Student: The target is the antibiotic biosynthesis monooxygenase protein from Rhizobium: MIKTLWLQTSAILFGSLLVGPVVQTEALAQESQDYAKIANGAYSVVAEVRAKPGKEAELRAVTLPLIDLVRSDPANLVYFLQENRQLPGHFIFYEIFANEADFEAHNAMPYVKEWFAKLPELADGGVKVMRMQILTPAE

The starting antibody Fv, numbered sequentially along each chain, is: VH: EVKLVESGGGLVQPGGSLKLSCAASGITFSSYAMSWVRQTPEKRLEWVAYINNDGSKIYYPDTVKGRFTISRDNAKNSLYLQMSSLRSEDTAMYYCARVQNRGGSSRLLAVWGAGTTVTVSS VL: DIQMTQSPSSLSASLGGKVTITCKASQDIHYSLAWYQHKPGKGPRLLIQYGFRPLPDIPSRFTGSGSGRDYSFSISNLEPEDIAIYYCLQFNEGYTFGGGTQLEIK

Predicted starting complex, target first:
Amino acid sequence: MIKTLWLQTSAILFGSLLVGPVVQTEALAQESQDYAKIANGAYSVVAEVRAKPGKEAELRAVTLPLIDLVRSDPANLVYFLQENRQLPGHFIFYEIFANEADFEAHNAMPYVKEWFAKLPELADGGVKVMRMQILTPAE
Amino acid sequence: EVKLVESGGGLVQPGGSLKLSCAASGITFSSYAMSWVRQTPEKRLEWVAYINNDGSKIYYPDTVKGRFTISRDNAKNSLYLQMSSLRSEDTAMYYCARVQNRGGSSRLLAVWGAGTTVTVSS
Amino acid sequence: DIQMTQSPSSLSASLGGKVTITCKASQDIHYSLAWYQHKPGKGPRLLIQYGFRPLPDIPSRFTGSGSGRDYSFSISNLEPEDIAIYYCLQFNEGYTFGGGTQLEIK
Repeated sequence: MIKTLWLQTSAILFGSLLVGPVVQTEALAQESQDYAKIANGAYSVVAEVRAKPGKEAELRAVTLPLIDLVRSDPANLVYFLQENRQLPGHFIFYEIFANEADFEAHNAMPYVKEWFAKLPELADGGVKVMRMQILTPAE
Repeated sequence: EVKLVESGGGLVQPGGSLKLSCAASGITFSSYAMSWVRQTPEKRLEWVAYINNDGSKIYYPDTVKGRFTISRDNAKNSLYLQMSSLRSEDTAMYYCARVQNRGGSSRLLAVWGAGTTVTVSS
Repeated sequence: DIQMTQSPSSLSASLGGKVTITCKASQDIHYSLAWYQHKPGKGPRLLIQYGFRPLPDIPSRFTGSGSGRDYSFSISNLEPEDIAIYYCLQFNEGYTFGGGTQLEIK
């Protein structure tokens, strides 16, 4: 079950704020089948951050800019910032880097350090980082 | 290799209309947002129009809103700019540019064509 | 709207030297700043994205730095092919280009 509904609205008459014509949905799985692009030995990380009560929107706003900044790093292979559908302000980062050293270099970047410096005011318990092994099927 | 080739420029009288085209090759055109940018005779760069990958989101600055229409034909790998009610201040070299991330939130203008000249003069 | 002030408007330097160009935004643009080289008859060429990150294949003598509202772009070991107009672009909210810097080599 991979069909994703994606609404497009015509801007001709009423702009994007009104309910406009529903356009044809797109499938989102067109690139997932090339798993060989992720090299064996790539370094995977899952990170979790939870907003303090009442800080959900502010935490999201300061965190969203990381997406394009991190993806501009050629050593970053995958970067998804995810928010729990039932828990606003509960974010999971799914990250893959070419190797561990490149992940550590990423954490040393000024824009990442600036983001970490905002967390005491915005998040409970900082960032929980899980360092993951990508598993492959047996031959 | 990504290539963007603008065409349709020329001399036009004030109040006139002109349609610019941009042909794209070497990319999956339908995956990318596109933009038009112009360079004035004074060498200033000015953004003119933006269209996302499927045409559902379109933006203009106030200077051209209501006079210019950006559109795309993904089956033809082509981007268009319909200009009407042209003024002398619209005289410029017009560039099409590909936005960096296909379907992403970044608006970074990564790849540009060589441009086409529009002259609005009596 | 975000204004961009680029300085200087022109500069002249010797081969092998170093130059620095600055752009100041009217508000924080969160690293959403790019640097372009523009030569006659060609489209602008993206050199530096996000204030500091060069694209692949850009010579290391082109560097960028800065944060917040204040960004700098430097060219070291100047070569004749560096004669061009250089522009910054903020892309945090809409698009605003700096006024450009004409580089001459003497």

Tutor: All structures and binding changes here are computed, not measured, and reflect how a structure prediction model rates each variant's interface.

Student: What does heavy-chain Asp54Asn with light-chain Tyr31Lys do?

Tutor: Asp54 has no stable target contact, while Tyr31, in CDR-L1, lies against the target's Leu69, Tyr111 and Glu114 and hydrogen-bonds to Glu114. The pair is predicted to be very harmful, leaving no reliable pose. Losing the ring is the likelier cause, though neither swap is isolated.

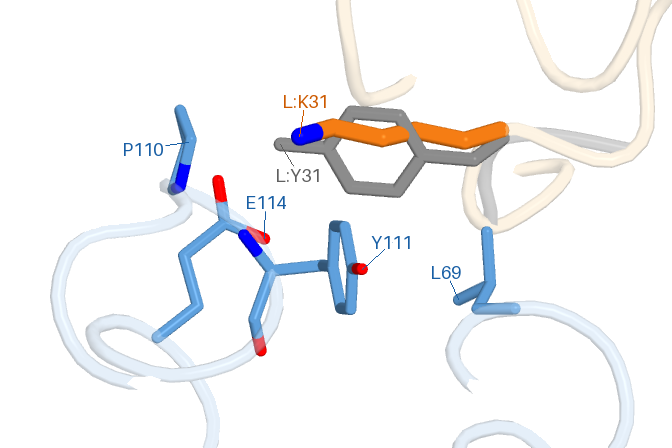
Light-chain Tyr31Lys on the parent's pose near target Leu69, Tyr111 and Glu114, with the old side chain gray, the new one orange and target residues blue. Here and below, any dashes link polar atoms that lie close in one sampled model; some don't hold up in repeat predictions, and the text doesn't count them.

Student: And light-chain Arg53His?

Tutor: This CDR-L2 arginine packs against the target's Ser72 and Asp73, forms a salt bridge with Asp73, and hydrogen-bonds to Ser72, Tyr111 and the Leu69 backbone. The swap is predicted to be helpful, and this mutant becomes the parent. Histidine keeps the Tyr111 bond and nestles against Ser72, Asp73, Pro74 and Met109. As the pose shifts, light-chain Gln49 reaches target Ser72 and light-chain Phe52 reaches Pro110, while heavy-chain Ser106 stops packing against Asp68. A compact ring's fit apparently outweighs the salt bridge.

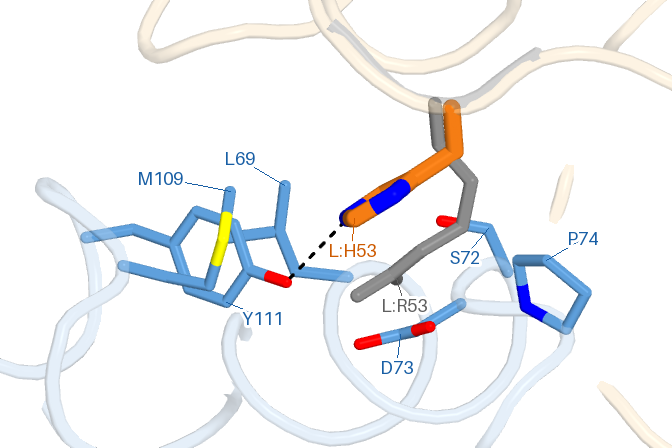
Light-chain Arg53His on the new pose, among target Ser72, Asp73, Pro74, Met109 and Tyr111.

Student: What about heavy-chain Asn53Asp?

Tutor: Asn53, in CDR-H2, has no lasting hold on the target. The prediction is harmful. Aspartate makes no steady contact either, and the shifted pose lets heavy-chain Arg102 hydrogen-bond to the target's Arg71 backbone. These contacts don't explain the loss.

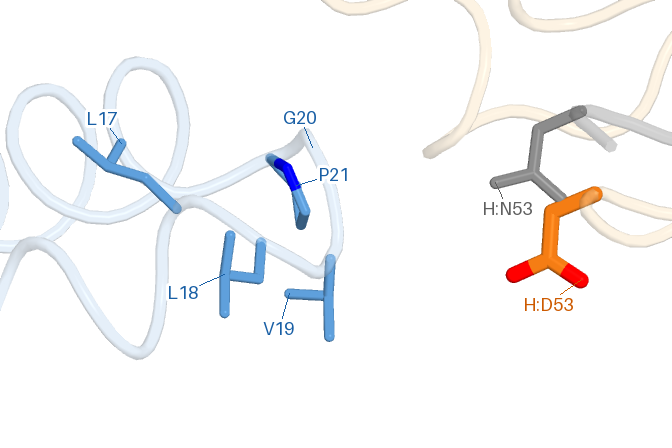
Heavy-chain Asn53Asp, shown with target Leu17 through Pro21.

Student: How does heavy-chain Arg107Ser with light-chain Gly94Thr fare?

Tutor: These sit in CDR-H3 and CDR-L3, and neither engages the target consistently. Together they are predicted to be severely harmful, with no dependable pose. Either might alter its loop's shape.

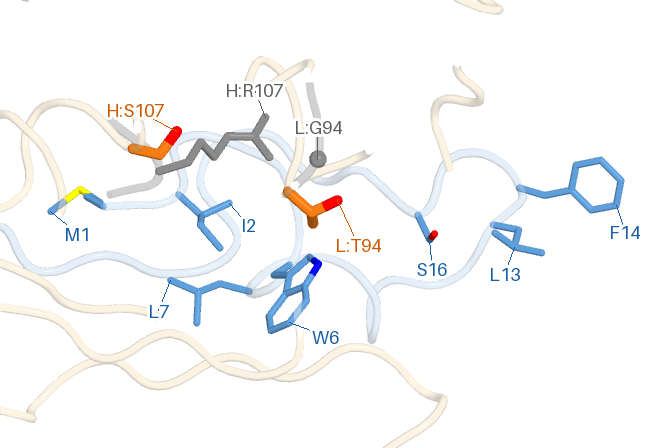
Heavy-chain Arg107Ser and light-chain Gly94Thr, with target Trp6, Leu7, Leu13 and Phe14.

Student: And heavy-chain Tyr50His/Arg107Tyr?

Tutor: Tyr50, in CDR-H2, lacks a steady target contact, like Arg107. This mutant is predicted to be harmful. Neither new residue gains one, although the pose moves and light-chain Pro54 meets target Pro74. The cause is unclear.

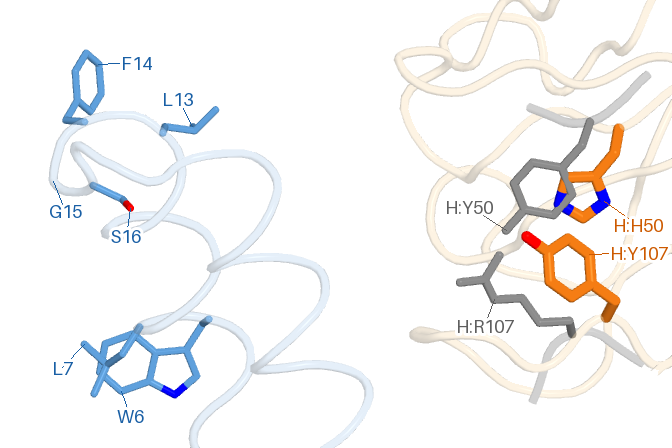
Heavy-chain Tyr50His/Arg107Tyr, with target Trp6, Leu7, Leu13 and Phe14.

Student: What happens with heavy-chain Asn52Leu/Val99Gly?

Tutor: Neither Asn52 in CDR-H2 nor Val99 in CDR-H3 touches the target steadily. The predicted effect is strongly harmful, and the pose becomes uncertain. Glycine might loosen CDR-H3, but leucine could equally be responsible.

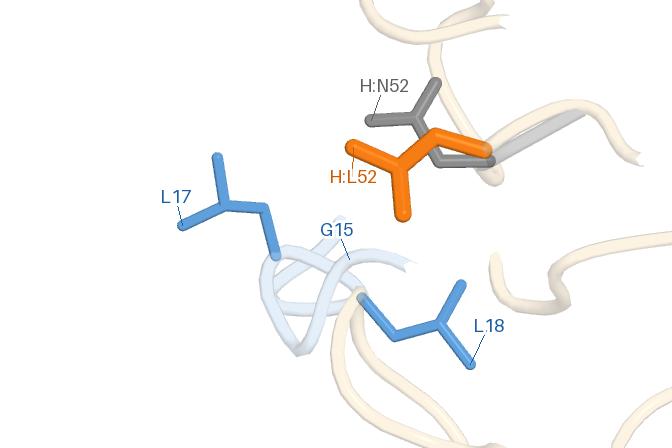
Heavy-chain Asn52Leu on the parent's pose, with target Gly15, Leu17 and Leu18.

Student: How about heavy-chain Tyr50Leu with light-chain Asn92Leu?

Tutor: Tyr50 and the CDR-L3 asparagine both lack stable target contacts. The combination is predicted to be harmful. The pose shifts without either leucine finding a partner, so the contacts offer no explanation.

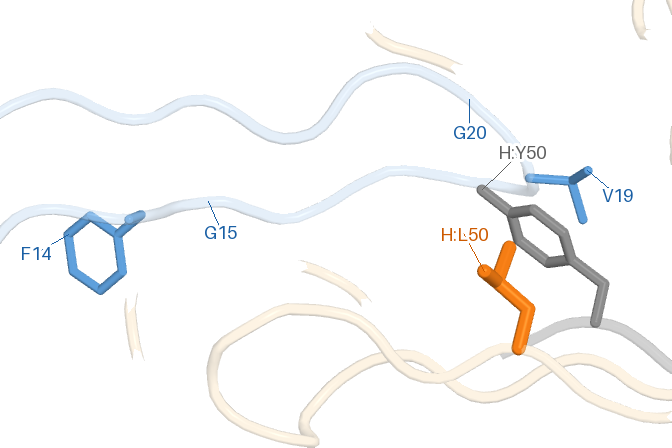
Heavy-chain Tyr50Leu, with target Phe14, Gly15, Val19 and Gly20.

Student: And heavy-chain Arg107Val alone?

Tutor: The arginine still has no consistent target contact. Replacing it is predicted to be very harmful, and no convincing pose emerges. The position therefore matters by itself, perhaps because a large side chain supports CDR-H3. That would fit the milder loss in the mutant carrying tyrosine here.

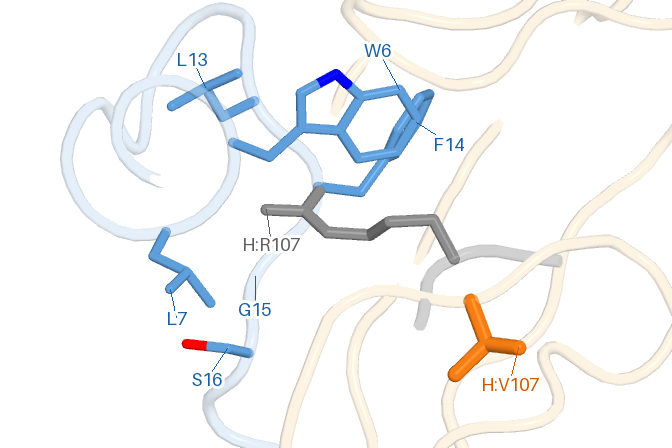
Heavy-chain Arg107Val on the parent's pose, with target Trp6, Leu7, Leu13 and Phe14.

Student: What does heavy-chain Ala33Pro do?

Tutor: Ala33, in CDR-H1, makes no steady target contact. Proline is predicted to be helpful and is carried forward. It has no such contact either, but the pose shifts, and heavy-chain Arg102 now packs against target Arg71 and forms backbone hydrogen bonds with it. Proline's rigidity may help position the neighboring CDR-H3.

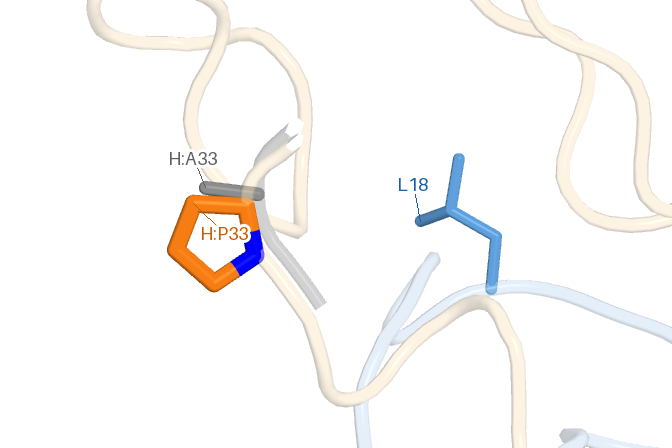
Heavy-chain Ala33Pro, shown with target Leu18.

Student: And heavy-chain Ser105Thr?

Tutor: This CDR-H3 serine hydrogen-bonds to target Asp68 through both backbone and side chain. The swap is predicted to be harmless, with essentially no change, so the parent keeps serine. Threonine preserves both bonds, suggesting that its hydroxyl serves equally well and its methyl adds little.

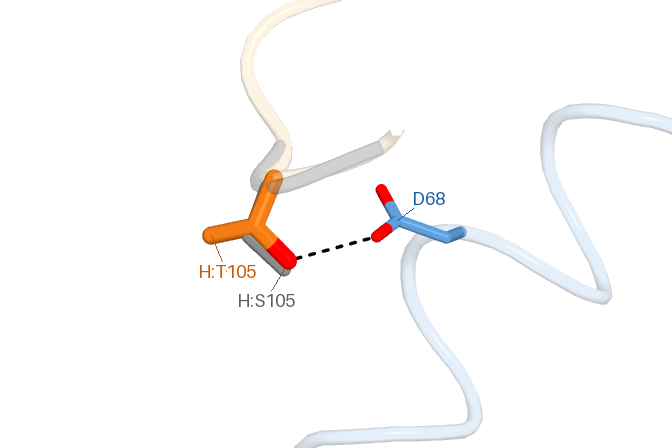
Heavy-chain Ser105Thr beside target Asp68.

Student: What about light-chain Tyr31Phe?

Tutor: Tyr31 now rests against the target's Leu69, Pro110, Tyr111 and Glu114, hydrogen-bonding to Glu114. Phenylalanine is predicted to be harmful. It keeps the packing in a shifted pose but cannot make that bond, so the hydroxyl appears to matter.

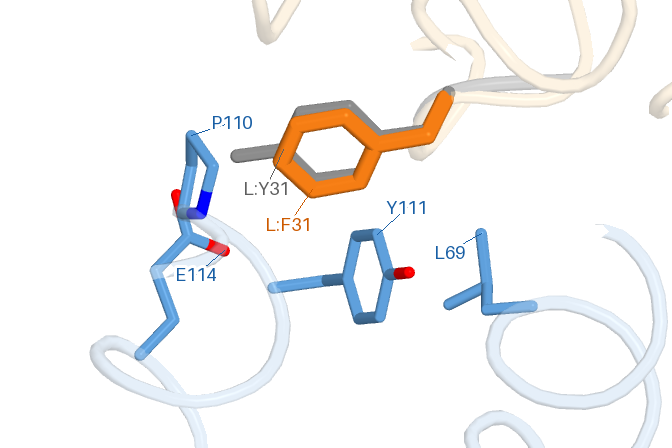
Light-chain Tyr31Phe on the new pose, against target Leu69, Pro110, Tyr111 and Glu114.

Student: How does heavy-chain Arg102Ser with light-chain Tyr50Asn turn out?

Tutor: Arg102 hydrogen-bonds to target Arg71 and packs against it and Ser72. Tyr50, in CDR-L2, covers the target's Asp68, Leu69 and Ser72. The pair is predicted to be highly harmful. Ser102 loses its hold, while Asn50 keeps Leu69 and Ser72, hydrogen-bonding to the latter, but gives up Asp68. Heavy-chain Ser105 also loses its Asp68 bonds, though Ser106 gains one. The smaller side chains probably cover too little surface, but their effects can't be separated.

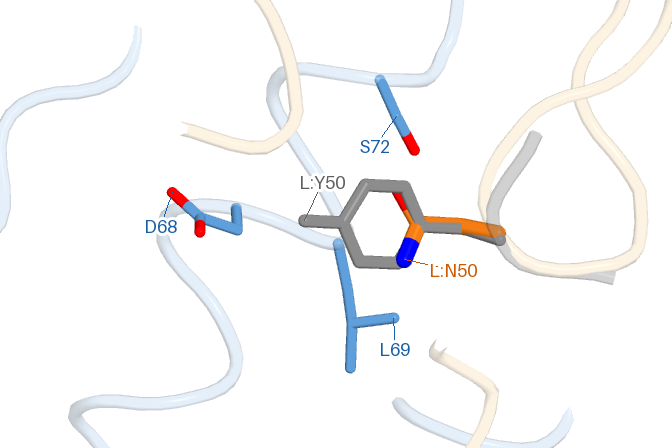
Light-chain Tyr50Asn beside target Asp68, Leu69 and Ser72.

Student: And light-chain His53Lys?

Tutor: His53 touches the target's Ser72, Asp73, Pro74 and Met109 and hydrogen-bonds to Tyr111. Lysine is predicted to be very harmful, yielding no trustworthy pose. A flexible positive chain seems a poor substitute for the ring, even near Asp73.

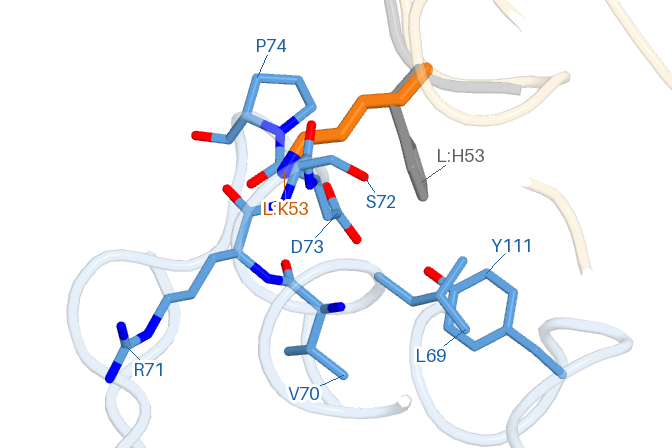
Light-chain His53Lys on the parent's pose, near target Ser72, Asp73, Pro74 and Tyr111.

Student: What about light-chain Tyr31Ser?

Tutor: The tyrosine supplies both ring packing and the bond to target Glu114. Here the prediction is severely harmful, with no settled pose. Serine has a hydroxyl but is probably too short to do either job.

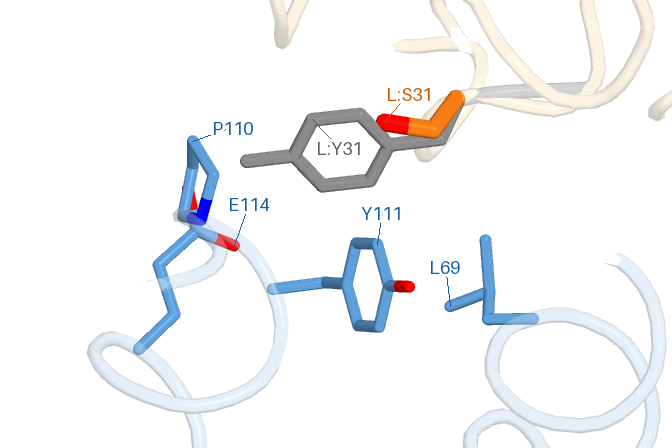
Light-chain Tyr31Ser on the parent's pose, facing target Leu69, Pro110, Tyr111 and Glu114.

Student: And light-chain Tyr31Glu?

Tutor: Tyr31 occupies that same largely hydrophobic patch beside target Glu114. Glutamate is predicted to be strongly harmful, again without a reliable pose. It may repel Glu114, but the similar results with serine and the lysine-bearing mutant point to the missing ring.

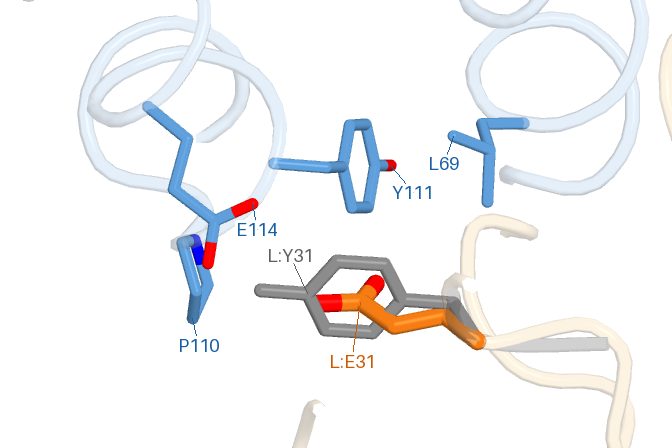
Light-chain Tyr31Glu on the parent's pose, facing target Leu69, Pro110, Tyr111 and Glu114.

Student: What does light-chain Phe52Val/Pro54Arg do?

Tutor: In CDR-L2, Phe52 packs against target Pro110 and Tyr111, while Pro54 only grazes Pro74. The pair is predicted to be helpful and joins the parent. Val52 merely brushes Met109 and Tyr111, and Arg54 likewise skims Pro74. However, light-chain His53 trades its Pro74 packing for Tyr111, and light-chain Pro56 takes up Pro74. The loop may be better seated, though neither swap can be credited alone.

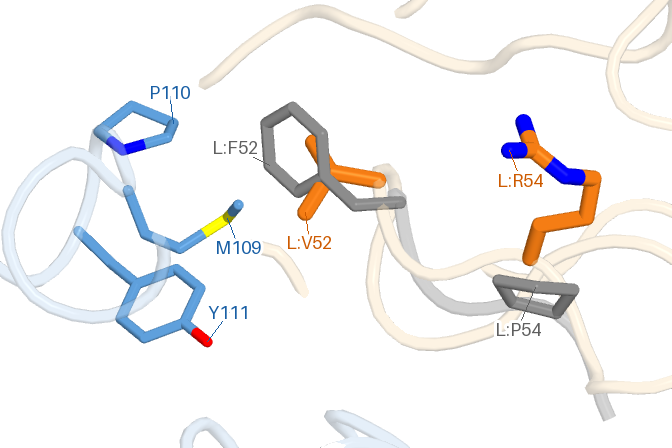
Light-chain Phe52Val/Pro54Arg, with target Met109, Pro110 and Tyr111.

Student: And light-chain His53Arg in this parent?

Tutor: His53 now packs against the target's Ser72, Asp73, Met109 and Tyr111, hydrogen-bonding to Tyr111. Restoring arginine is predicted to be very harmful. It regains the Asp73 salt bridge and keeps the Tyr111 bond, but stops packing against Ser72 and Tyr111, while light-chain Val52 moves against Tyr111. Shape again seems to count more than charge.

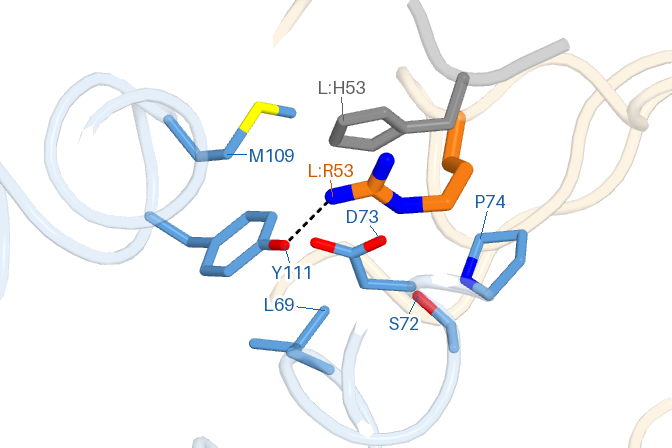
Light-chain His53Arg among target Ser72, Asp73, Met109 and Tyr111.

Student: Which design comes out best?

Tutor: The one with heavy-chain Ala33Pro and light-chain Phe52Val/Arg53His/Pro54Arg. It is predicted to bind far better than the start, with moderate confidence in its interface: VH: EVKLVESGGGLVQPGGSLKLSCAASGITFSSYPMSWVRQTPEKRLEWVAYINNDGSKIYYPDTVKGRFTISRDNAKNSLYLQMSSLRSEDTAMYYCARVQNRGGSSRLLAVWGAGTTVTVSS VL: DIQMTQSPSSLSASLGGKVTITCKASQDIHYSLAWYQHKPGKGPRLLIQYGVHRLPDIPSRFTGSGSGRDYSFSISNLEPEDIAIYYCLQFNEGYTFGGGTQLEIK

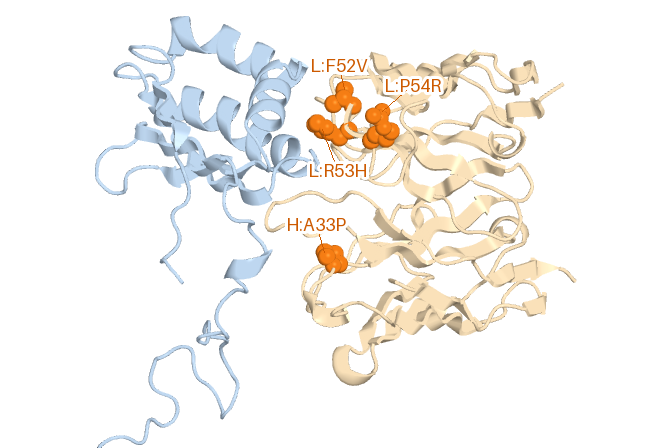
The final complex, with the target pale blue, the binder pale orange and side chains that differ from the start as orange spheres.

Student: So what does this target want from a binder?

Tutor: The predictions favor rings against the helices carrying its Leu69 and Tyr111. Light-chain 31 prefers tyrosine, for both packing and the bond to target Glu114. Light-chain 53 prefers histidine, fitted against target Ser72, Asp73, Met109 and Tyr111. Light-chain Tyr50 covers target Asp68, Leu69 and Ser72, with light-chain Gln49 and Pro56 extending the contact along Ser72 and Pro74.

In the heavy chain, they favor serine or threonine at 105 and the Ser106 backbone for bonding to target Asp68, with Arg102 against Arg71. Heavy-chain Pro33 and the light-chain Val52/Arg54 pair seem to help indirectly.

They argue against removing the ring at light-chain 31, putting long positive side chains at light-chain 53, or shrinking heavy-chain Arg102 and light-chain Tyr50 together. They also discourage treating residues without steady contacts, such as heavy-chain Asn53 and Arg107, as free to change.